The target is a CHRD domain-containing protein from Devosia sp.

Target sequence: MTRTLLAATAVLAFSAVPALAETLKFSADLKGASEVPPTNSAGTGKLEATLDTDSKVFTWTVTYEGLSGDAIGAHFHAGAKGAAGDVVVPIPDPLASPINGNAKLTDDQITQLKGGGWYLNIHTAKFPDGEIRGQVMAAAM

Starting nanobody binder, numbered sequentially like the target: QVQLQESGGGLVQPGGSLRLSCAASGTTISNRALGWYRQAPGKERELVASISSGGRLIYAESVEGRFTISRDNVKNTLYLQMNSLKPEDTAMYYCRDYNSESWGQGTQVTVSS

Predicted complex (target, then binder):
């Protein structure tokens, strides 16, 4: 006697839990060795940033010293460590240290940022492709 | 997509003048950081002149007093006026947009007697 068992597939309805508003912290250490191509710059920099998950506002402070000349460009890029990637957020003037700014991010940008998929770099006239660079990583609370 | 096209290069005698043009498309160039670089055979690409988004000018020591960087926002074009040209100015000249990280394809300048 062959009994055919009909498997009932239970469809689990997942209710979307509302995301709680948080302030997420990010940091990056900028150095020439992290650039693509690497530079021999003596410059160093530090990013400290926050993301307000409710407003989607990303706020940054960038400090640096020891560059070969004035900063003439600064950008957040989408790219893994060691890769070159597209500009996602340009940093407007003024670029003198400390650099303060903010931007409202898209959901895709937030996903990239939270996944460690962004880097920050600073350009000078001597290093038009970038002098110092750091991967933007979630910071410990 | 930003594109940059250089023109105005050529063969010139020492002491002569040239004006290079860099026509931009895909963006306006007003209030952007832009620059001119050059590369001679067997050498690294080097800064010639740059203009910051706020209009501050930087020149390489080797060209200061002889070259002038400027932009025309109406024509959406960056210029390099090169006076008192020397054989060591012989190079491929490139336009740079720091914001988009774009390079032009270059225009050759040859200074020979």
């Amino acid at each position: 006697m062959t009994r055919t068992l009909l498997a009932a597939t239970a469809v689990l309805a997942f209710s979307a839990v509302p995301a709680l508003a948080e302030t997420l912290k990010f940091s990056a250490d900028l150095k020439g060795a992290s650039e693509v191509p690497p530079t021999n710059s003596a410059g160093t920099g530090k990013l400290e940033a926050t993301l307000d998950t409710d407003s989607k506002v990303f706020t940054w402070t960038v400090t640096y010293e020891g560059l070969s000349g004035d900063a003439i460009g600064a950008h957040f890029h989408a790219g893994a460590k060691g890769a070159a990637g597209d500009v996602v957020v340009p940093i407007p003037d003024p670029l003198a240290s400390p650099i303060n700014g903010n931007a409202k991010l898209t959901d895709d940008q937030i996903t990239q940022l939270k996944g460690g998929g962004w880097y920050l770099n600073i350009h000078t006239a001597k290093f038009p492709d970038g002098e110092i660079r750091g991967q933007v990583m979630a910071a410990a609370m | 997509q930003v594109q940059l096209q250089e023109s105005g290069g050529g063969l010139v005698q020492p002491g002569g003048s040239l004006r290079l043009s860099c026509a931009a498309s895909g963006t306006t160039i007003s209030n952007r950081a832009l620059g001119w670089y050059r590369q001679a055979p067997g050498k690294e690409r080097e800064l010639v002149a740059s203009i910051s988004s706020g209009g501050r000018l930087i020149y390489a020591e080797s060209v200061e007093g002889r070259f002038t960087i400027s932009r025309d926002n109406v024509k959406n074009t960056l210029y390099l006026q090169m006076n008192s040209l020397k054989p060591e100015d012989t190079a491929m000249y490139y336009c740079r947009d720091y914001n988009s990280e774009s390079w032009g394809q270059g225009t050759q300048v040859t200074v020979s007697s």

All structures and binding outcomes here are computed predictions rather than measurements.

Q: What do Y98W, N99D and E101Q, in the binder's CDR3, do to complex formation?

A: Complex formation is predicted to be favoured, and this candidate becomes the current lead. W98 keeps the tyrosine's contact with target I72, adds H123, and trades a hydrogen bond to H75 for one to the P128 backbone. D99 bonds to target H75 through its side chain, where N99 used its backbone. Q101 gives up bonds to target H77 and H123, instead resting on H77 and bonding to the G85 backbone. A broader ring and a carboxylate plausibly suit these histidines, though no single change can take the credit.

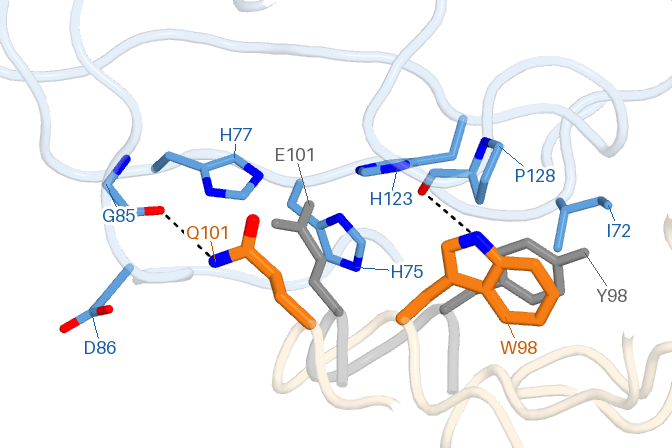
Y98W and E101Q near target I72, H77, G85, H123 and P128, with old side chains gray, new ones orange and target residues blue. In every panel, a dashed line is a polar contact in that particular model; only those that persist from model to model count as bonds in the text.

Q: Which direction does affinity move with G54Y and G55K in CDR2?

A: Downward, by prediction, so the lead stays. Y54 keeps the glycine's backbone bond to target D93 and lies against P92 and D93. But K55 loses the glycine's faint touch on D93, and binder S53 loses its bond to that residue's backbone. The loop may need glycine's flexibility.

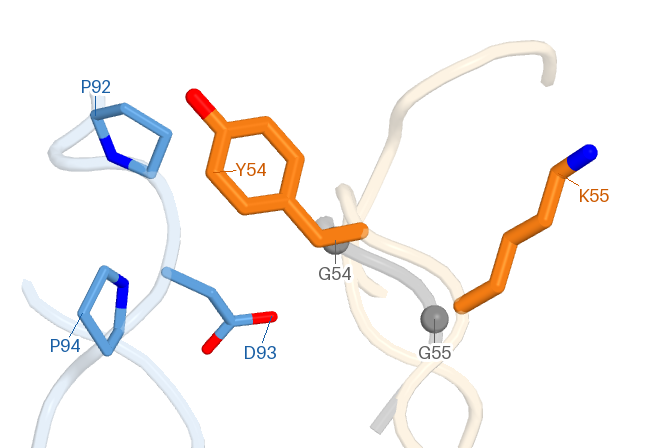
G54Y and G55K near target P92, D93 and P94.

Q: Should I expect L57T and I58T in CDR2 to boost binding?

A: No, expect a steep decline from the current lead, with no reliable placement on the target. Binder L57 makes no lasting contact, while I58 leans on target D70. Threonine is shorter and more polar than either, but these contacts do little to explain so large a drop.

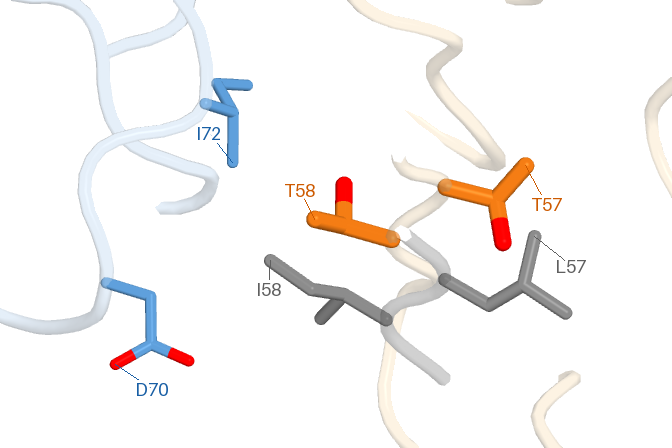
I58T and L57T near target D70 and I72.

Q: Do S50M, R56K and I58M, all in CDR2, reduce the binder's affinity?

A: Yes, predicted affinity falls sharply, and the binding position becomes uncertain. In the lead, S50 grazes target I72, I58 rests on D70, and R56 forms a salt bridge with D70 while bonding to the A71 backbone. Lysine keeps the charge but may be unable to serve both partners as arginine's forked tip does. Either methionine could also contribute.

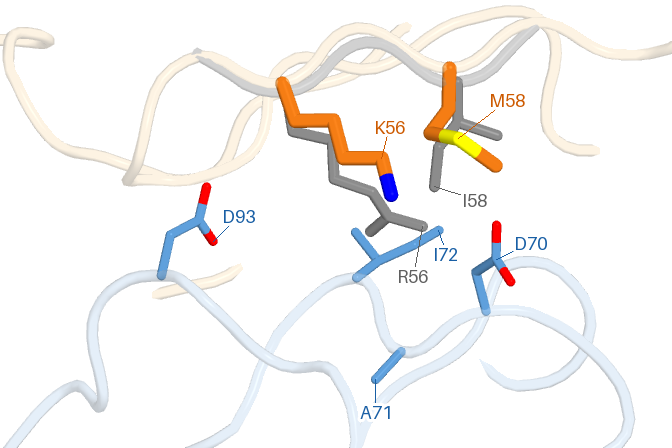
R56K and I58M, laid onto the earlier pose, near target D70, A71, I72 and D93.

Q: For the candidate with R32K and A33L in CDR1 and S100T in CDR3, which way does binding go?

A: Upward: predicted binding improves greatly, and all three changes pass into the new lead. Binder positions 32 and 100 have no stable contact before or after. L33 brushes target I72 and G73, where alanine brushed only I72. Nearby, binder I58 settles against I72 and R56 now pairs with target D93, while S53 and G54 lose bonds to D93. Better nonpolar cover for I72 may help, but the contacts hardly account for the size of the gain.

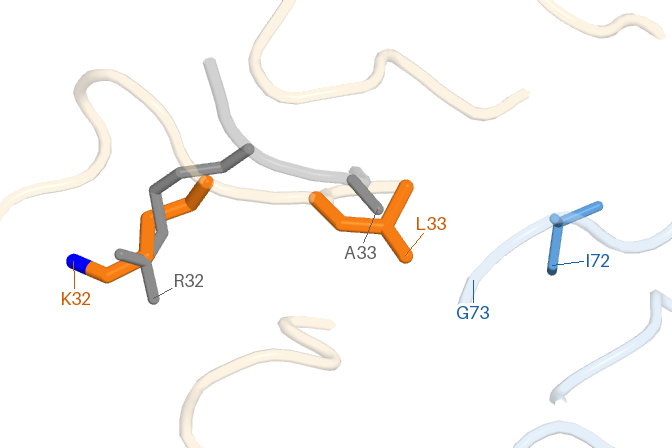
A33L and R32K near target I72 and G73.

Q: Good or bad for binding: L33Y, G54S and R96G, one in each CDR?

A: Very bad, in the prediction, with no dependable complex. The lead's L33 and G54 touch the target only lightly, but its R96 forms a salt bridge with target D129 and bonds to the P128 backbone. Glycine can supply neither side-chain interaction, a likely cost, although tyrosine might also crowd target I72.

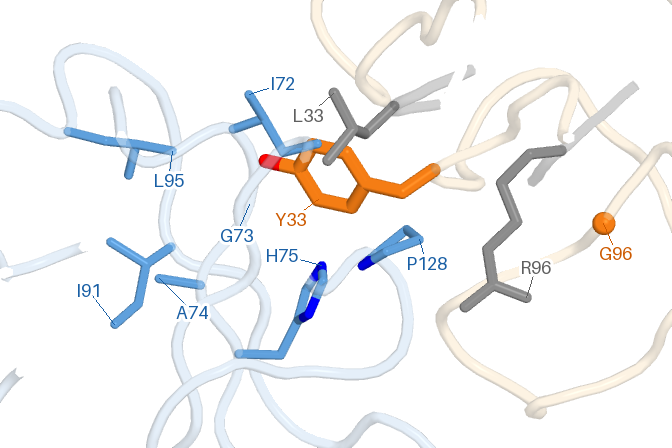
L33Y and R96G near target I72, G73, H75 and P128.

Q: How does complex formation respond to R56H, R96M and D99N?

A: It is predicted to be strongly disfavoured, and no clear arrangement emerges. The lead's R56 pairs with target D93 and bonds to the I72 backbone, R96 pairs with D129, and D99 bonds to H75. All three replacements are largely or wholly neutral, so losing the salt bridges is a reasonable explanation.

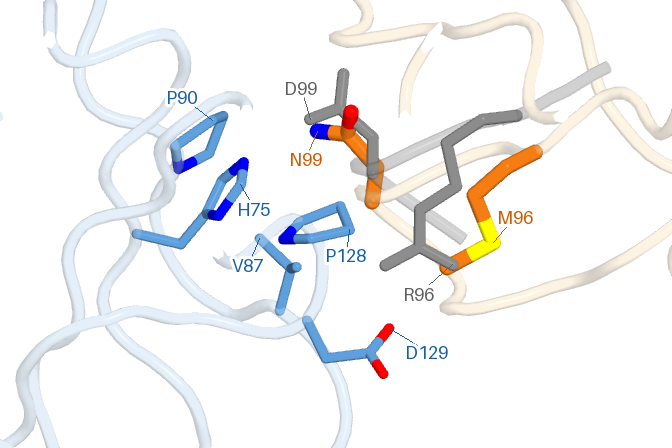
D99N and R96M near target H75, P128 and D129.

Q: Where does affinity move with R56M, I58E and R96K?

A: Far downward in the model, which cannot place the binder reliably. Methionine cannot reproduce binder R56's salt bridge with target D93, and glutamate puts a charge where I58 meets the nonpolar target I72. K96 retains the charge that paired with target D129, so whether lysine alone would serve remains open.

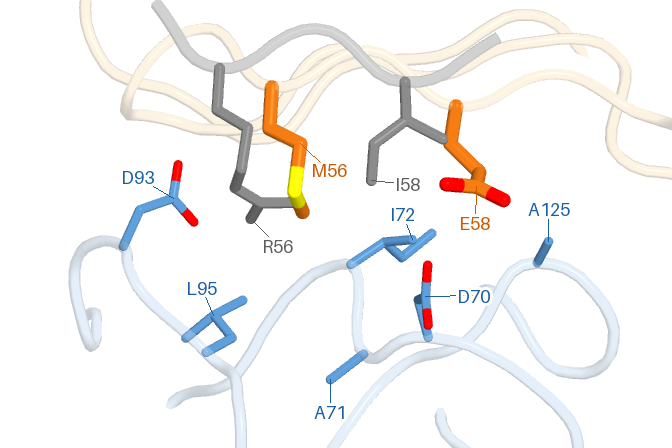
R56M and I58E near target D70, I72 and D93.

Q: Should I expect a boost from L33A and R56I?

A: No, expect a large decline and an unresolved binding position. Alanine shortens the side chain that skims target I72 and G73, and isoleucine offers no charge to D93 or side-chain bond to the I72 backbone. Earlier designs bind in the model with A33, which makes R56I the stronger suspect.

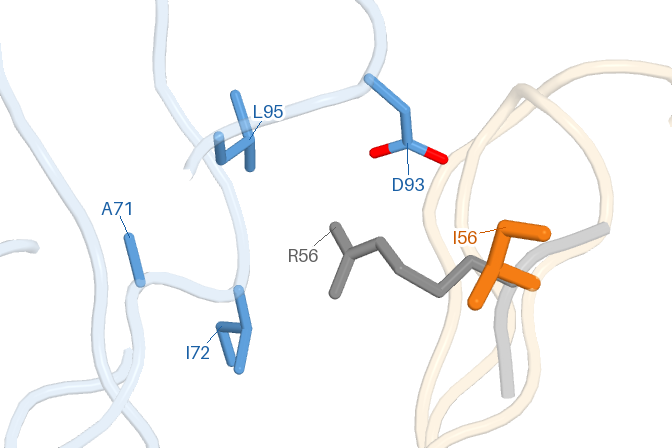
R56I, laid onto the earlier pose, near target A71, I72 and D93.

Q: Do I58T and D99Y reduce affinity for the target?

A: Yes, they are predicted to reduce it greatly, so the lead is unchanged. T58 still sits against target I72. Y99 lies on target V87 and P90, but the aspartate's bond to H75 is gone. Binder framework residue Y37 also loses its hold on target A125, and R96 its bond to the P128 backbone. Several gains, including binder L33 meeting target I72 more closely, fail to compensate. Position 99 may need a small polar partner for H75.

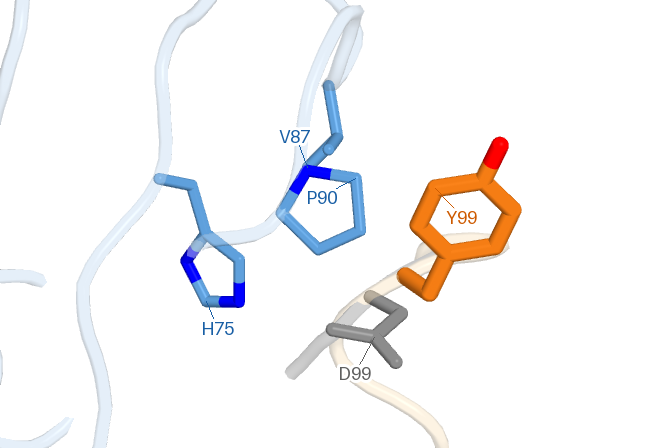
D99Y near target H75, V87 and P90.

Q: For the R56V, W98M and D99H candidate, what is the direction of any shift in binding?

A: Downward: modelled binding deteriorates badly, leaving no trustworthy pose. Valine removes the charge facing target D93. Methionine lacks the ring that meets target I72 and H123 and the NH that bonds to the P128 backbone. Histidine replaces the carboxylate bonded to H75. Any of these could be responsible.

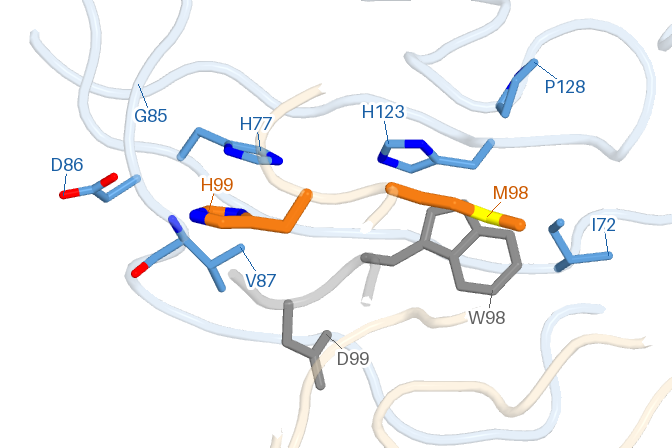
W98M and D99H near target I72, V87, H123 and P128.

Q: Good or bad for binding: L57T and I58T, now made on the lead carrying K32, L33 and T100?

A: Good, by prediction, and both enter the current lead. T57, like leucine, stays clear of the target. T58 only grazes target I72, while binder L33 closes against it and S53 and G54 regain their bonds to target D93. The same pair fared very poorly before, so its effect depends on the surrounding sequence. Perhaps L33 can cover I72 in place of I58, as A33 could not.

Binder Y37 and R96 lose the same contacts as in the I58T and D99Y candidate. That makes D99Y the likelier cause of the earlier decline.

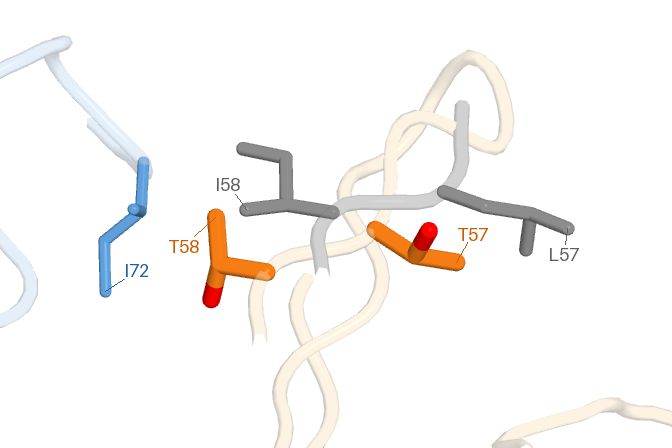
I58T and L57T near target I72.

Q: What happens to complex formation with S50N, S52D and D99Y?

A: It is predicted to be heavily disfavoured, with no convincing fit. Binder S50 merely brushes target I72, but S52 bonds to D93, where another aspartate would probably be repelled. Tyrosine again replaces D99, which in this lead bonds to target H75 and rests on P90.

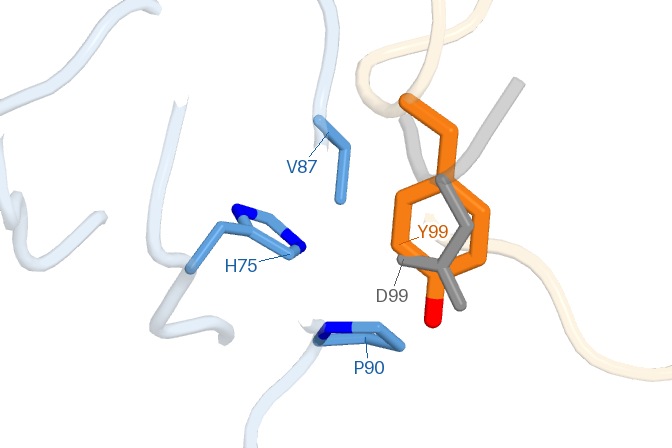
D99Y near target H75, V87 and P90.

Q: Which direction does affinity take with T57L, W98Y and T100A?

A: Steeply downward, as computed, and the binder's placement is uncertain. Positions 57 and 100 make no lasting target contact. W98 now lies against target H75 and H123, and tyrosine lacks its ring NH for the P128 backbone. Yet the starting binder docks with Y98, so the preference for tryptophan may depend on its neighbours.

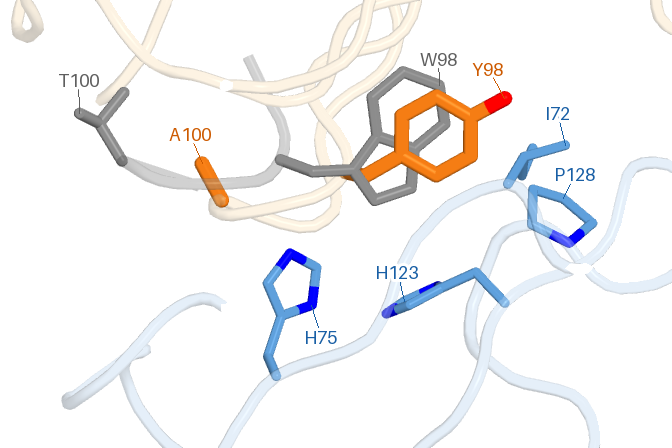
W98Y and T100A near target H75, H123 and P128.

Q: Should I expect S52G, G54K and R56K in CDR2 to strengthen binding?

A: No, expect a major decline, without a credible complex. All three original residues hold target D93: S52 by its hydroxyl, G54 by its backbone, and R56 by a salt bridge, while also bonding to the A71 backbone. Despite the added positive charge, the result suggests that this aspartate needs precisely placed hydrogen bond donors.

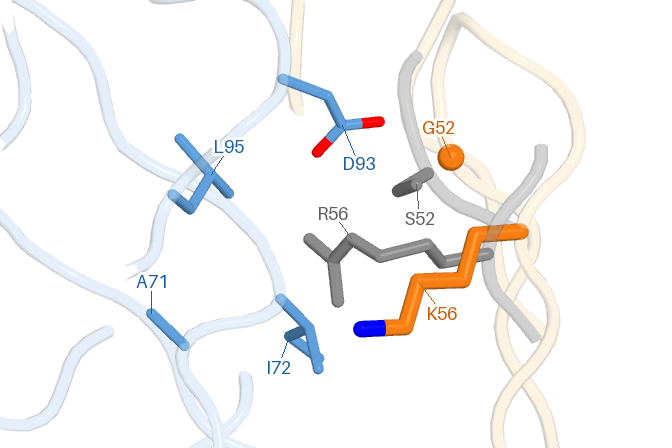
R56K and S52G near target A71, I72 and D93.

Q: Do W98R and Q101M in CDR3 lower affinity?

A: Yes, they lower predicted affinity greatly, and no pose is well supported. Arginine puts a flexible, charged chain where tryptophan meets target H75 and H123. The lead's Q101 lies along target D86 and V87 and bonds to the G85 and V87 backbones. Methionine has similar length but lacks the amide for those bonds.

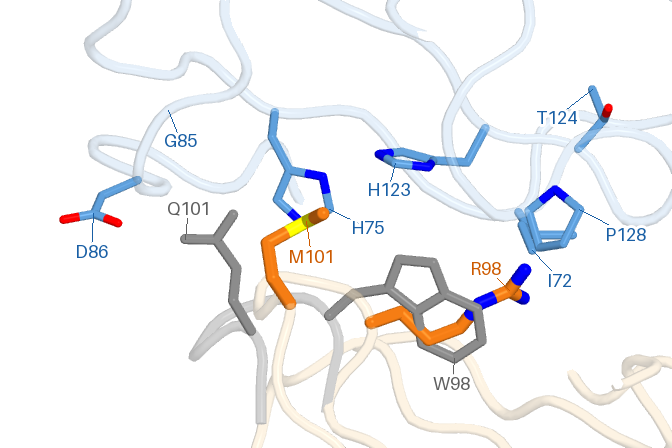
W98R and Q101M, laid onto the earlier pose, near target H75, G85, D86 and H123.

Q: For the candidate with S52Y, W98Q and Q101K, which way does binding move?

A: Downward: predicted binding is much poorer, and the binder shifts on the target. Y52 rests on target I72 instead of bonding to D93. Q98 touches P128 but leaves H75 and H123, which binder L33 now meets. K101 abandons the target's G85 to V87 stretch for V36, A84 and D129. Even a new salt bridge from binder K32 to target D86 does not appear to replace the lost interactions.

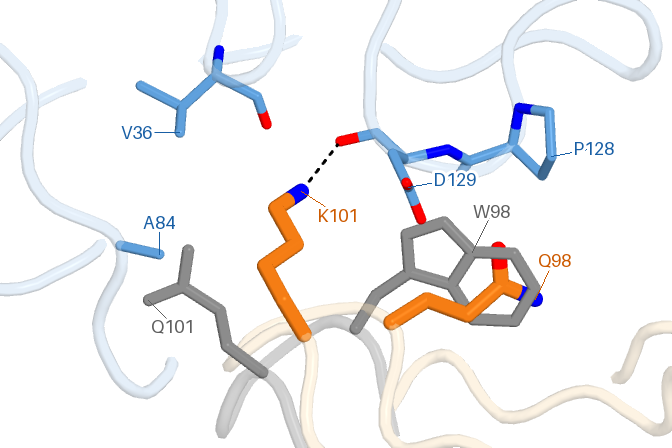
Q101K and W98Q near target V36, A84, P128 and D129, with the old binder laid onto the new pose.

The best design overall is the current lead, carrying R32K, A33L, L57T, I58T, Y98W, N99D, S100T and E101Q. It is predicted to bind far better than the start, with a confidently modelled interface.

Final sequence: QVQLQESGGGLVQPGGSLRLSCAASGTTISNKLLGWYRQAPGKERELVASISSGGRTTYAESVEGRFTISRDNVKNTLYLQMNSLKPEDTAMYYCRDWDTQSWGQGTQVTVSS

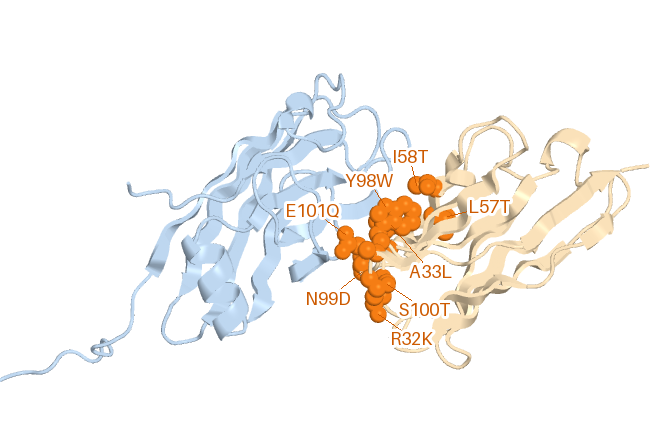
The whole final complex, with the target pale blue, the binder pale orange and side chains that differ from the start as orange spheres.

Q: What does this target want from a binder?

A: The predictions favour arginines at binder positions 56 and 96, paired with target D93 and D129. Every candidate replacing either fares far worse, though always alongside other changes. They also favour a compact S52, S53 and G54 loop that hydrogen bonds to target D93.

In CDR3, the preferred residues are tryptophan at 98 against target H75, H123 and P128, aspartate at 99 bonded to H75, and glutamine at 101 reaching the G85 and V87 backbones. Leucines supply nonpolar contact, binder L33 with target I72 and framework L47 with A125 and P128. Threonines at binder 57 and 58 are favoured only in the background containing K32, L33 and T100.

The predictions argue against swapping out either arginine, even for lysine, putting acid or bulk into the loop facing target D93, replacing binder W98, or trading the hydrogen bonds of binder positions 99 and 101 for nonpolar contact.